Client: My target is an archaeal Holliday junction resolvase, an enzyme that cuts four-way DNA junctions. Its sequence is MSSVYERELKGIFEGDEKTLSKITKTCSALEKGNYYLTQGKPFIVVRAAGSFGVDLVALRGDISFLMEIKSSNTDTLHFSSVDGKLQRQAEKMQRECEKTRTLPVYGFRLKGHGGDSWRLFTMEIQKLEGRAKILQNRLPKLALSKSGNFIMRWEDGLPLSDFLVYLCK

My starting binder is a nanobody: QVQLVETGGGLVQAGGSLRLSCATSGFTYINYQRGWYRQAPGKERELVASILNSGVKQYADSVKGRFTISRDNAKNTISLEMNSLKPDDTAVYYCNIRDTENLDNQNWGQGTQVTVSS

Co-folded model of the target and the binder:
């Protein structure tokens, strides 16, 4: 787990100028404009410090969601690898979000990728309503392996620049 | 002890339908999923469909739109309705229950043969 990427994503959702300036240096003009939308509609973002087993909680009056962050040098994470810790964490997050009718979000930061380097995913929650359900429908779901465990492929995710448009426009 | 009893396998022509059923009992898992897996000769066992105790359903791409998983909580059963069957669906089908908090805690039925003739 890397606190650098947690702070990066937190700053982006809060509309923090220092964070936005840094992450958008190599973005296209369109992507940069989309990142900056949070300056007009910022979130309160809390680092969860082990609560619910998630990394961040994003709060705004119209929408709130839980975020789990993964970073890797490679573009694919198999959640069943190495005794299944990632799979258990994901299943726990899905259960808690089902109980509370909240939107779970996975953020995948590809190390070494310039520009719009975050990709976002969700897991199916059956009882979501309102804006949370609309956002769930916009986010790609984590894929399933033949064994029924999650796979997260960076290229399959929704670019963060696009997600910010859904959140802010 | 955990028991999983599959029924409904058999021989069917391509394009036909079958319905598998699995009665589950004797497990103590609080958070779990149940599902159907299949294994053809010389291949790895693969997920066909699963259902969480919340009701969320998941399907392999190869069966999506053709197969439907369902449950009956009163009878502690899950079912797999298989439509538009193809020879490639030929396999032993296994019912499974899995503890989502401990991946080593899972149980399998004995399996039921599904054979799809061309």
């Amino acid at each position: 787990m890397s606190s650098v990427y947690e702070r990066e994503l937190k700053g982006i959702f809060e509309g923090d100028e220092k964070t936005l300036s840094k992450i958008t240096k190599t973005c296209s003009a369109l992507e940069k404009g989309n990142y900056y939308l949070t300056q007009g509609k910022p979130f309160i973002v809390v680092r969860a410090a082990g609560s619910f087993g998630v990394d961040l909680v994003a709060l705004r009056g119209d929408i709130s969601f839980l975020m789990e962050i993964k970073s890797s040098n490679t573009d694919t994470l198999h959640f069943s690898s190495v005794d299944g810790k990632l799979q258990r964490q994901a299943e726990k997050m899905q259960r808690e979000c089902e109980k509370t009718r909240t939107l779970p979000v996975y953020g995948f930061r590809l190390k070494g990728h310039g520009g719009d380097s975050w990709r976002l995913f969700t897991m199916e929650i059956q009882k979501l309503e309102g804006r949370a359900k609309i956002l769930q429908n916009r986010l790609p779901k984590l894929a399933l392996s033949k064994s029924g465990n999650f796979i997260m492929r960076w290229e399959d995710g929704l670019p963060l620049s696009d997600f910010l448009v859904y959140l802010c426009k | 002890q955990v028991q999983l009893v599959e029924t409904g396998g058999g021989l069917v022509q391509a394009g036909g339908s079958l319905r598998l059923s699995c009665a589950t009992s004797g497990f103590t898992y609080i958070n779990y999923q149940r599902g159907w897996y299949r294994q053809a000769p010389g291949k790895e066992r693969e997920l066909v469909a699963s259902i969480l105790n919340s009701g969320v359903k998941q399907y392999a791409d190869s069966v999506k739109g053709r197969f439907t998983i369902s449950r009956d909580n009163a009878k502690n059963t899950i079912s797999l309705e298989m439509n538009s069957l193809k020879p490639d669906d030929t396999a032993v089908y296994y019912c499974n229950i899995r503890d989502t908090e401990n991946l080593d805690n899972q149980n399998w039925g004995q399996g039921t043969q599904v054979t799809v003739s061309s």

Which site are we discussing?

Consultant: A target helix running through Gln87 to Glu98, plus loops and strands around Gln126 and Leu144 to Phe150. Numbering is sequential along each chain, with no antibody scheme. Every structure and binding effect here is computed, and none is measured.

Client: The starting design has no reliable pose to give us contacts. Tell me if mutating its Gln58 to Lys in CDR2 and Glu101 to Asp in CDR3 compromises binding.

Consultant: Yes, predicted binding is compromised. This variant has no reliable pose either, so contacts can't explain why. The starting design remains our baseline.

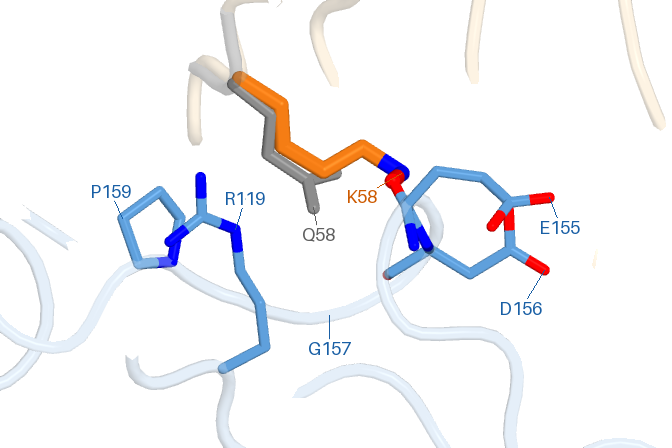
Gln58 to Lys, with the old binder laid onto the new pose, shows the old side chain in gray, the new in orange, and target residues including Arg119, Glu155 and Asp156 in blue. These views use one predicted model apiece and draw its polar contacts as dashes; the description keeps to bonds found in a majority of the models.

Client: Binder Leu52, in CDR2, likewise has no dependable contacts. Would you keep the Leu52 to Phe variant or drop it?

Consultant: Keep it as the baseline; predicted binding improves greatly. A credible pose appears, with Phe52 against target Glu91. The broad ring probably covers the glutamate's carbon stem better than leucine can.

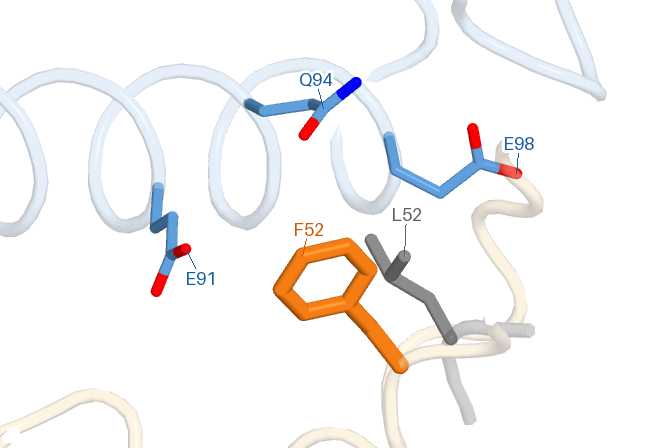
Leu52 to Phe is shown with target Glu91, Gln94 and Glu98.

Client: Binder Asn31, in CDR1, rests on target Arg95, and binder Leu103, in CDR3, on target Gln87 and Arg88. Does Asn31 to Arg with Leu103 to Ser reduce affinity?

Consultant: Yes, it sharply reduces predicted affinity, and the pose becomes uncertain. Arginine may repel Arg95, or serine may sacrifice leucine's packing, but the two effects can't be separated.

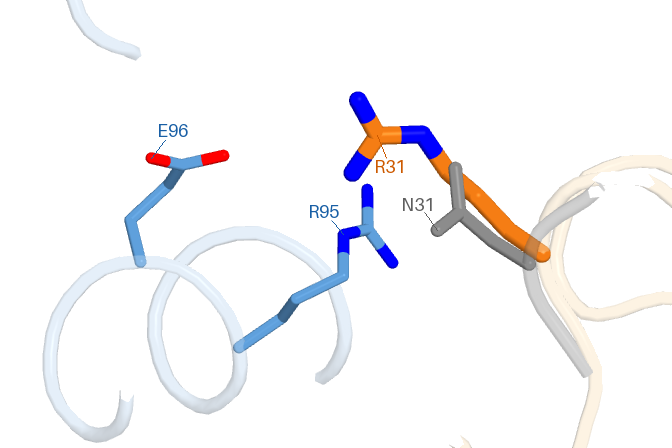
Asn31 to Arg is laid onto the baseline pose beside target Arg95 and Glu96.

Client: In CDR2, Ser54 grazes target Arg95 and Glu98, and Gly55 grazes target Gln126. Can you tell me whether Ser54 to His with Gly55 to Lys improves or worsens binding?

Consultant: It worsens modelled binding severely, leaving no trustworthy pose. Both mutations add bulk where the loop may have little room.

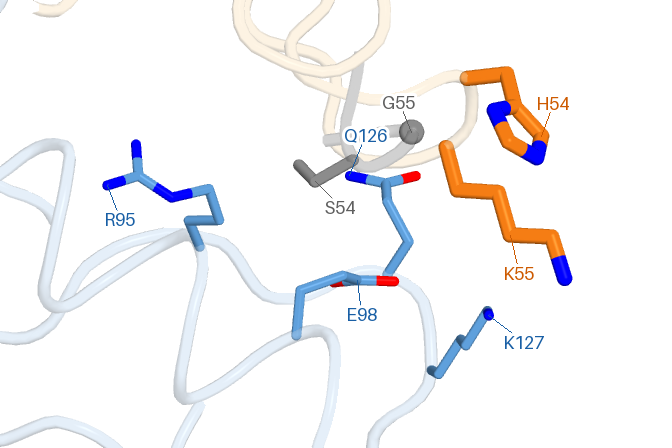
Ser54 to His and Gly55 to Lys are overlaid on the baseline pose with target Arg95, Glu98, Gln126 and Lys127.

Client: Also in CDR2, binder Val56 sits against target Gln94 and Glu98, and binder Gln58 against target Leu144. Would Val56 to Ala with Gln58 to Ser help or hurt the interaction?

Consultant: Hurt, and badly, in the prediction. The binder has no clear placement. Shortening both side chains plausibly removes packing surface, though either could be responsible.

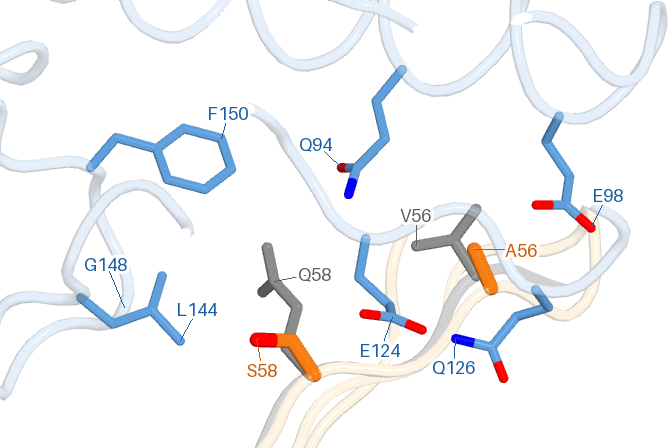
Val56 to Ala and Gln58 to Ser are laid onto the baseline pose, with target residues including Gln94, Glu98 and Leu144.

Client: Binder Lys57 just brushes target Gln126, while binder Gln58 meets target Leu144. Tell me if Lys57 to Leu with Gln58 to Asn compromises binding.

Consultant: No, predicted binding is about the same, and the baseline stays. Leu57 lies more fully against Gln126, and Asn58 still reaches Leu144. The added packing brings no evident net benefit.

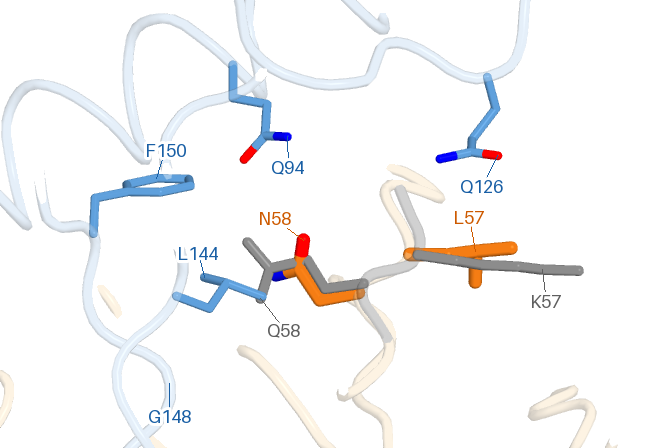
Lys57 to Leu and Gln58 to Asn appear with target residues including Gln126, Leu144 and Phe150.

Client: Back to binder Asn31, which leans on target Arg95. Would you keep the Asn31 to Gly variant or drop it?

Consultant: Drop it; computed binding suffers heavily, and the pose is no longer dependable. Glycine removes the side chain that meets Arg95 and may also loosen CDR1.

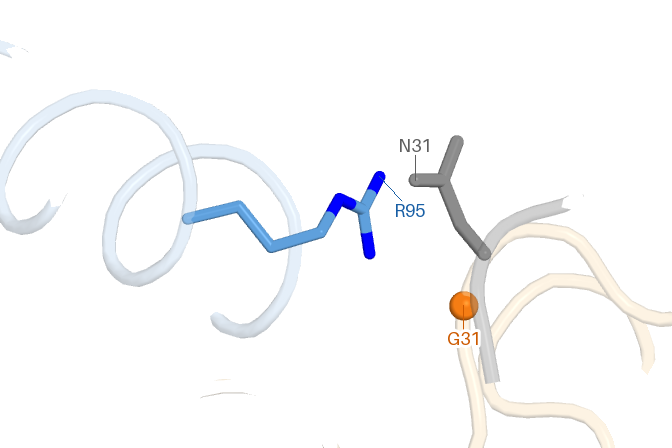
Asn31 to Gly is shown with target Arg95.

Client: Tyr59, in CDR2, makes only glancing contact with target Leu144. Does Tyr59 to Ile reduce the binder's affinity?

Consultant: Yes, it reduces expected affinity. Ile59 makes the same faint contact, so the interface doesn't explain the loss. Perhaps tyrosine supports the nanobody's own structure.

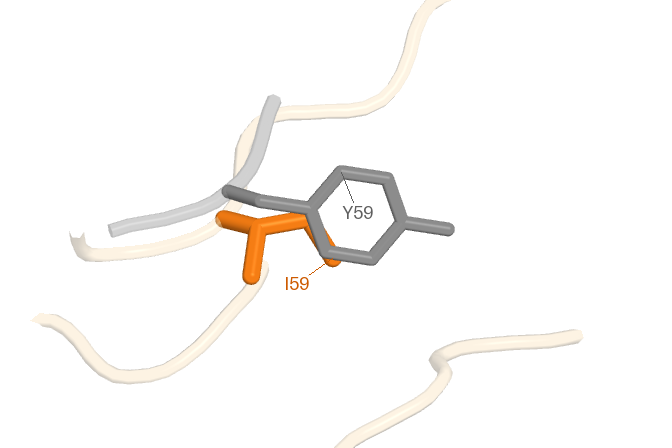
Tyr59 to Ile is shown with no target residue close enough to draw.

Client: Binder Glu101 skims target Arg88. Can you tell me whether Glu101 to Asp, on its own, improves or worsens binding?

Consultant: Neither; it looks neutral in the prediction, so the baseline keeps glutamate. Asp101 lightly touches target Arg88 and Arg95. Retaining a negative charge near those arginines may make the swap easy to tolerate.

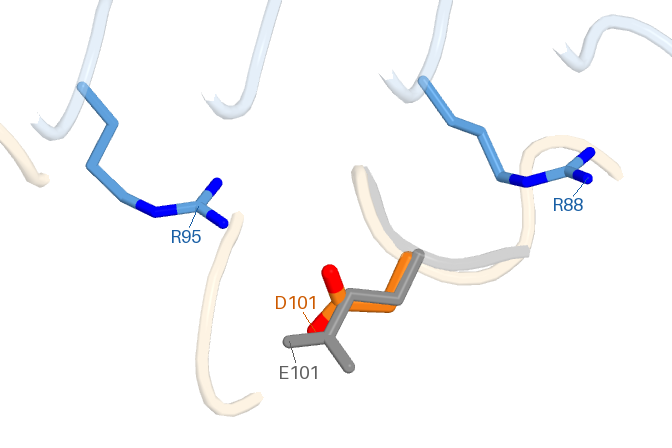
Glu101 to Asp appears with target Arg88 and Arg95.

Client: Binder Gly55 only just reaches target Gln126. Would Gly55 to Tyr help or hurt the interaction?

Consultant: It is predicted to hurt a great deal, and no convincing pose remains. The ring may not fit, or the CDR2 turn may need backbone angles that glycine adopts most easily.

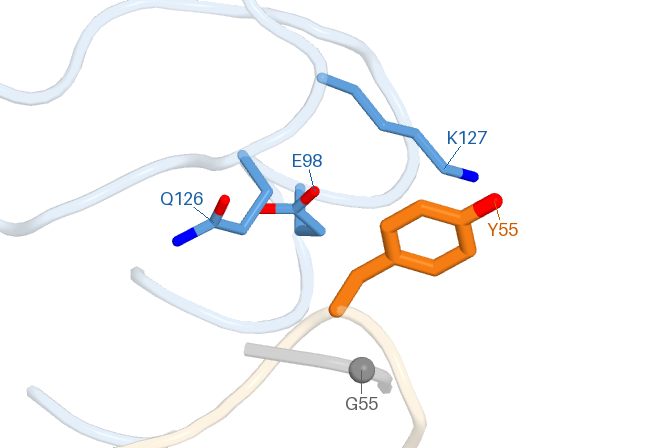
Gly55 to Tyr is shown with target Glu98, Gln126 and Lys127.

Client: Take binder Glu101 again, with its light touch on target Arg88. Tell me if Glu101 to Pro compromises binding.

Consultant: Yes, modelled binding is severely compromised, and the placement becomes doubtful. Since aspartate is tolerated, proline's backbone constraint, the lost charge, or both could be the cause.

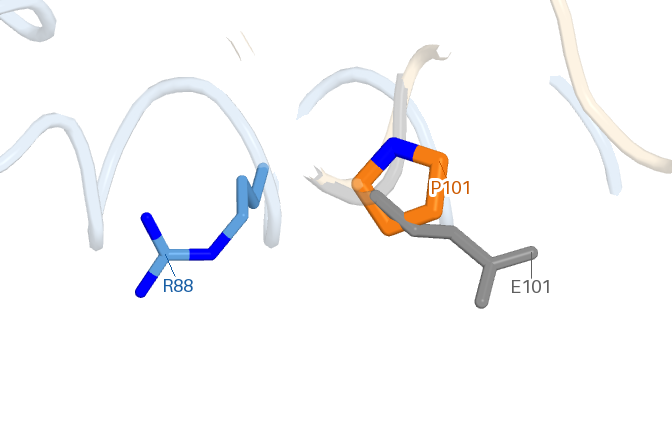
Glu101 to Pro is laid onto the baseline pose beside target Arg88.

Client: Binder Asn31 rests on target Arg95, and binder Leu103 on target Gln87 and Arg88. Would you keep the variant pairing Asn31 to His with Leu103 to Phe, or drop it?

Consultant: Either way; predicted binding hardly shifts, and the baseline stays. His31 adds a hydrogen bond to Arg95 and Phe103 also reaches target Glu91, but binder Tyr37 loses its hydrogen bond to the backbone of target Ser147. The gains and loss may cancel.

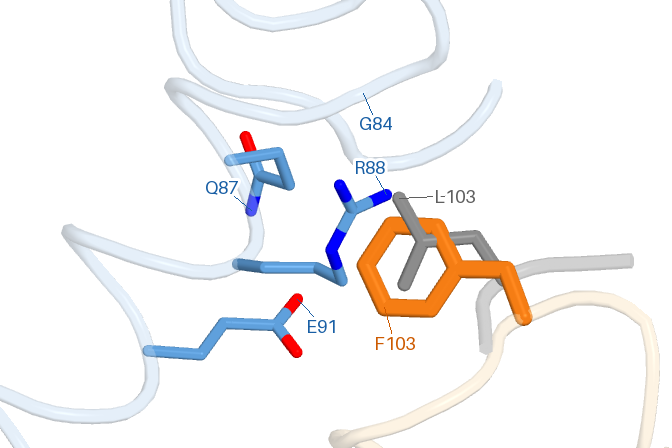
Leu103 to Phe is shown with target Gly84, Gln87, Arg88 and Glu91.

Client: Binder Ser54 sits at the fringe of target Arg95 and Glu98. Does Ser54 to Arg reduce the binder's affinity for the target?

Consultant: Yes, it greatly reduces predicted affinity, with no settled pose. This single mutation shows that position 54 is sensitive despite its slight contacts. Arginine may crowd the site or repel Arg95.

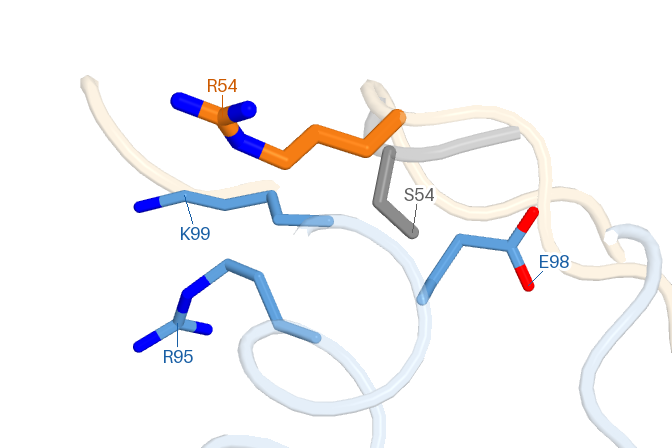
Ser54 to Arg is overlaid on the baseline pose with target Arg95, Glu98 and Lys99.

Client: Binder Phe52 covers target Glu91, and binder Lys57 brushes target Gln126. Can you tell me whether Phe52 to Leu with Lys57 to Ile improves or worsens binding?

Consultant: It worsens computed binding steeply, and the pose is unreliable again. I suspect the lost ring, since leucine here also leaves the starting design without a clear pose, but Ile57 may contribute.

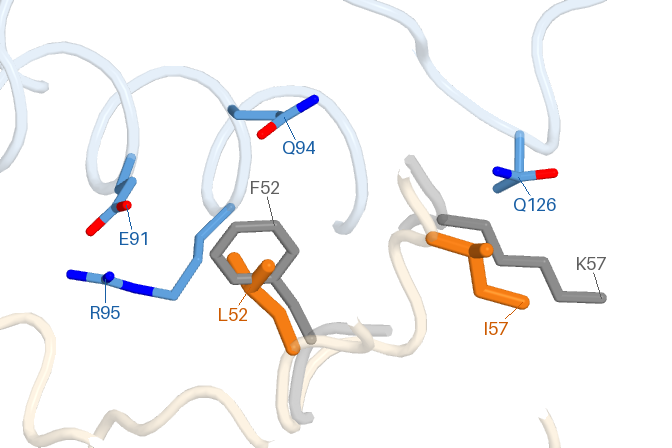
Phe52 to Leu and Lys57 to Ile appear with target Glu91, Gln94, Arg95 and Gln126.

Client: Consider binder Ser54, grazing target Arg95 and Glu98, and binder Gly55, grazing target Gln126. Would Ser54 to Asp with Gly55 to Asn help or hurt the interaction?

Consultant: It hurts predicted binding greatly, leaving no reliable contacts. Variants with larger residues in this turn fare poorly whether they add positive, negative or no charge, which suggests a limit on size or backbone shape. Neither mutation can be singled out here.

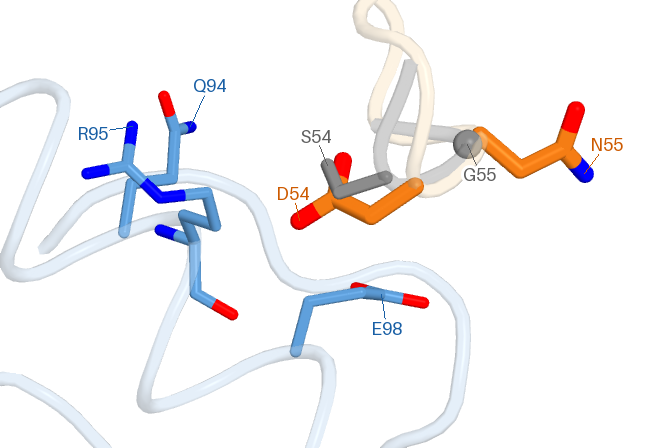
Ser54 to Asp and Gly55 to Asn are laid onto the baseline pose with target Gln94, Arg95 and Glu98.

Client: Binder Phe52 lies on target Glu91, and binder Val56 on target Gln94 and Glu98. Tell me if Phe52 to Tyr with Val56 to Ile compromises binding.

Consultant: It doesn't; it strengthens predicted binding, and this becomes the baseline. Tyr52 keeps the packing and adds a hydrogen bond to Glu91, while Ile56 extends to target Glu124 and Gln126. Binder Ser54 gains a backbone hydrogen bond to Gln126, and binder Leu103 now meets target Gly84. Both the hydroxyl and the extra carbon plausibly contribute, but neither is isolated.

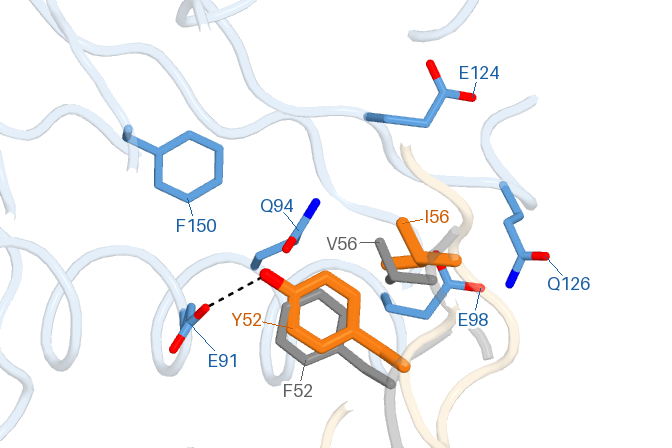
Phe52 to Tyr and Val56 to Ile appear with target residues including Glu91, Gln94, Glu98, Glu124 and Gln126.

Client: Binder Ile56 now touches target Gln94, Glu98, Glu124 and Gln126, and binder Gln58 touches target Leu144. Would you keep the variant pairing Ile56 to Val with Gln58 to Asn, or drop it?

Consultant: Drop it; predicted binding suffers, so the baseline stays. Val56 loses Glu124 and Gln126, and the backbone hydrogen bond to Gln126 moves from binder Ser54 to Gly55. Asn58 still meets Leu144 and is tolerated in an earlier pair, so the smaller valine is the likelier cause.

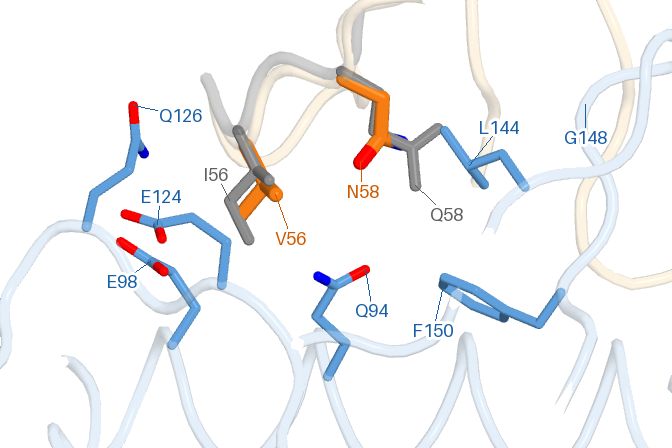
Ile56 to Val and Gln58 to Asn appear with target residues including Glu124, Gln126 and Leu144.

Client: Which design is best overall?

Consultant: The one carrying Leu52 to Tyr and Val56 to Ile, predicted to bind far better than the start, with a confidently modelled interface: QVQLVETGGGLVQAGGSLRLSCATSGFTYINYQRGWYRQAPGKERELVASIYNSGIKQYADSVKGRFTISRDNAKNTISLEMNSLKPDDTAVYYCNIRDTENLDNQNWGQGTQVTVSS

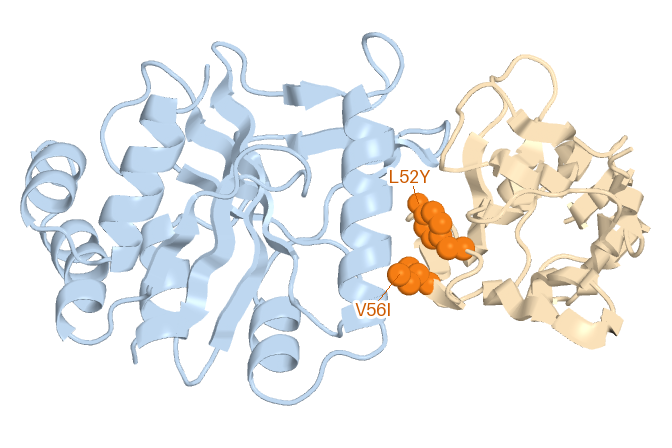
The whole complex shows the target in pale blue and the binder in pale orange, with the mutated Tyr52 and Ile56 side chains as orange spheres.

Client: What does this target want from a binder?

Consultant: The predictions favor an aromatic ring at binder position 52 against target Glu91, best seen as tyrosine paired with isoleucine at 56. Binder Arg98 forms a salt bridge with Glu91, while binder Thr100 rests against that glutamate and hydrogen-bonds to target Arg95. In the binder's framework, Tyr37, Glu46 and Leu47 hold target Lys146 to Gly148.

The predictions also favor asparagine or histidine at binder 31 against Arg95, an amide at 58 against target Leu144, and a sizeable hydrophobic residue at 103 against target Arg88. They support keeping the binder's small Ser54 and Gly55, its Tyr59, and an acidic residue at 101. They argue against bulk in the CDR2 turn, shrinking 56 and 58 together, glycine at 31 and proline at 101.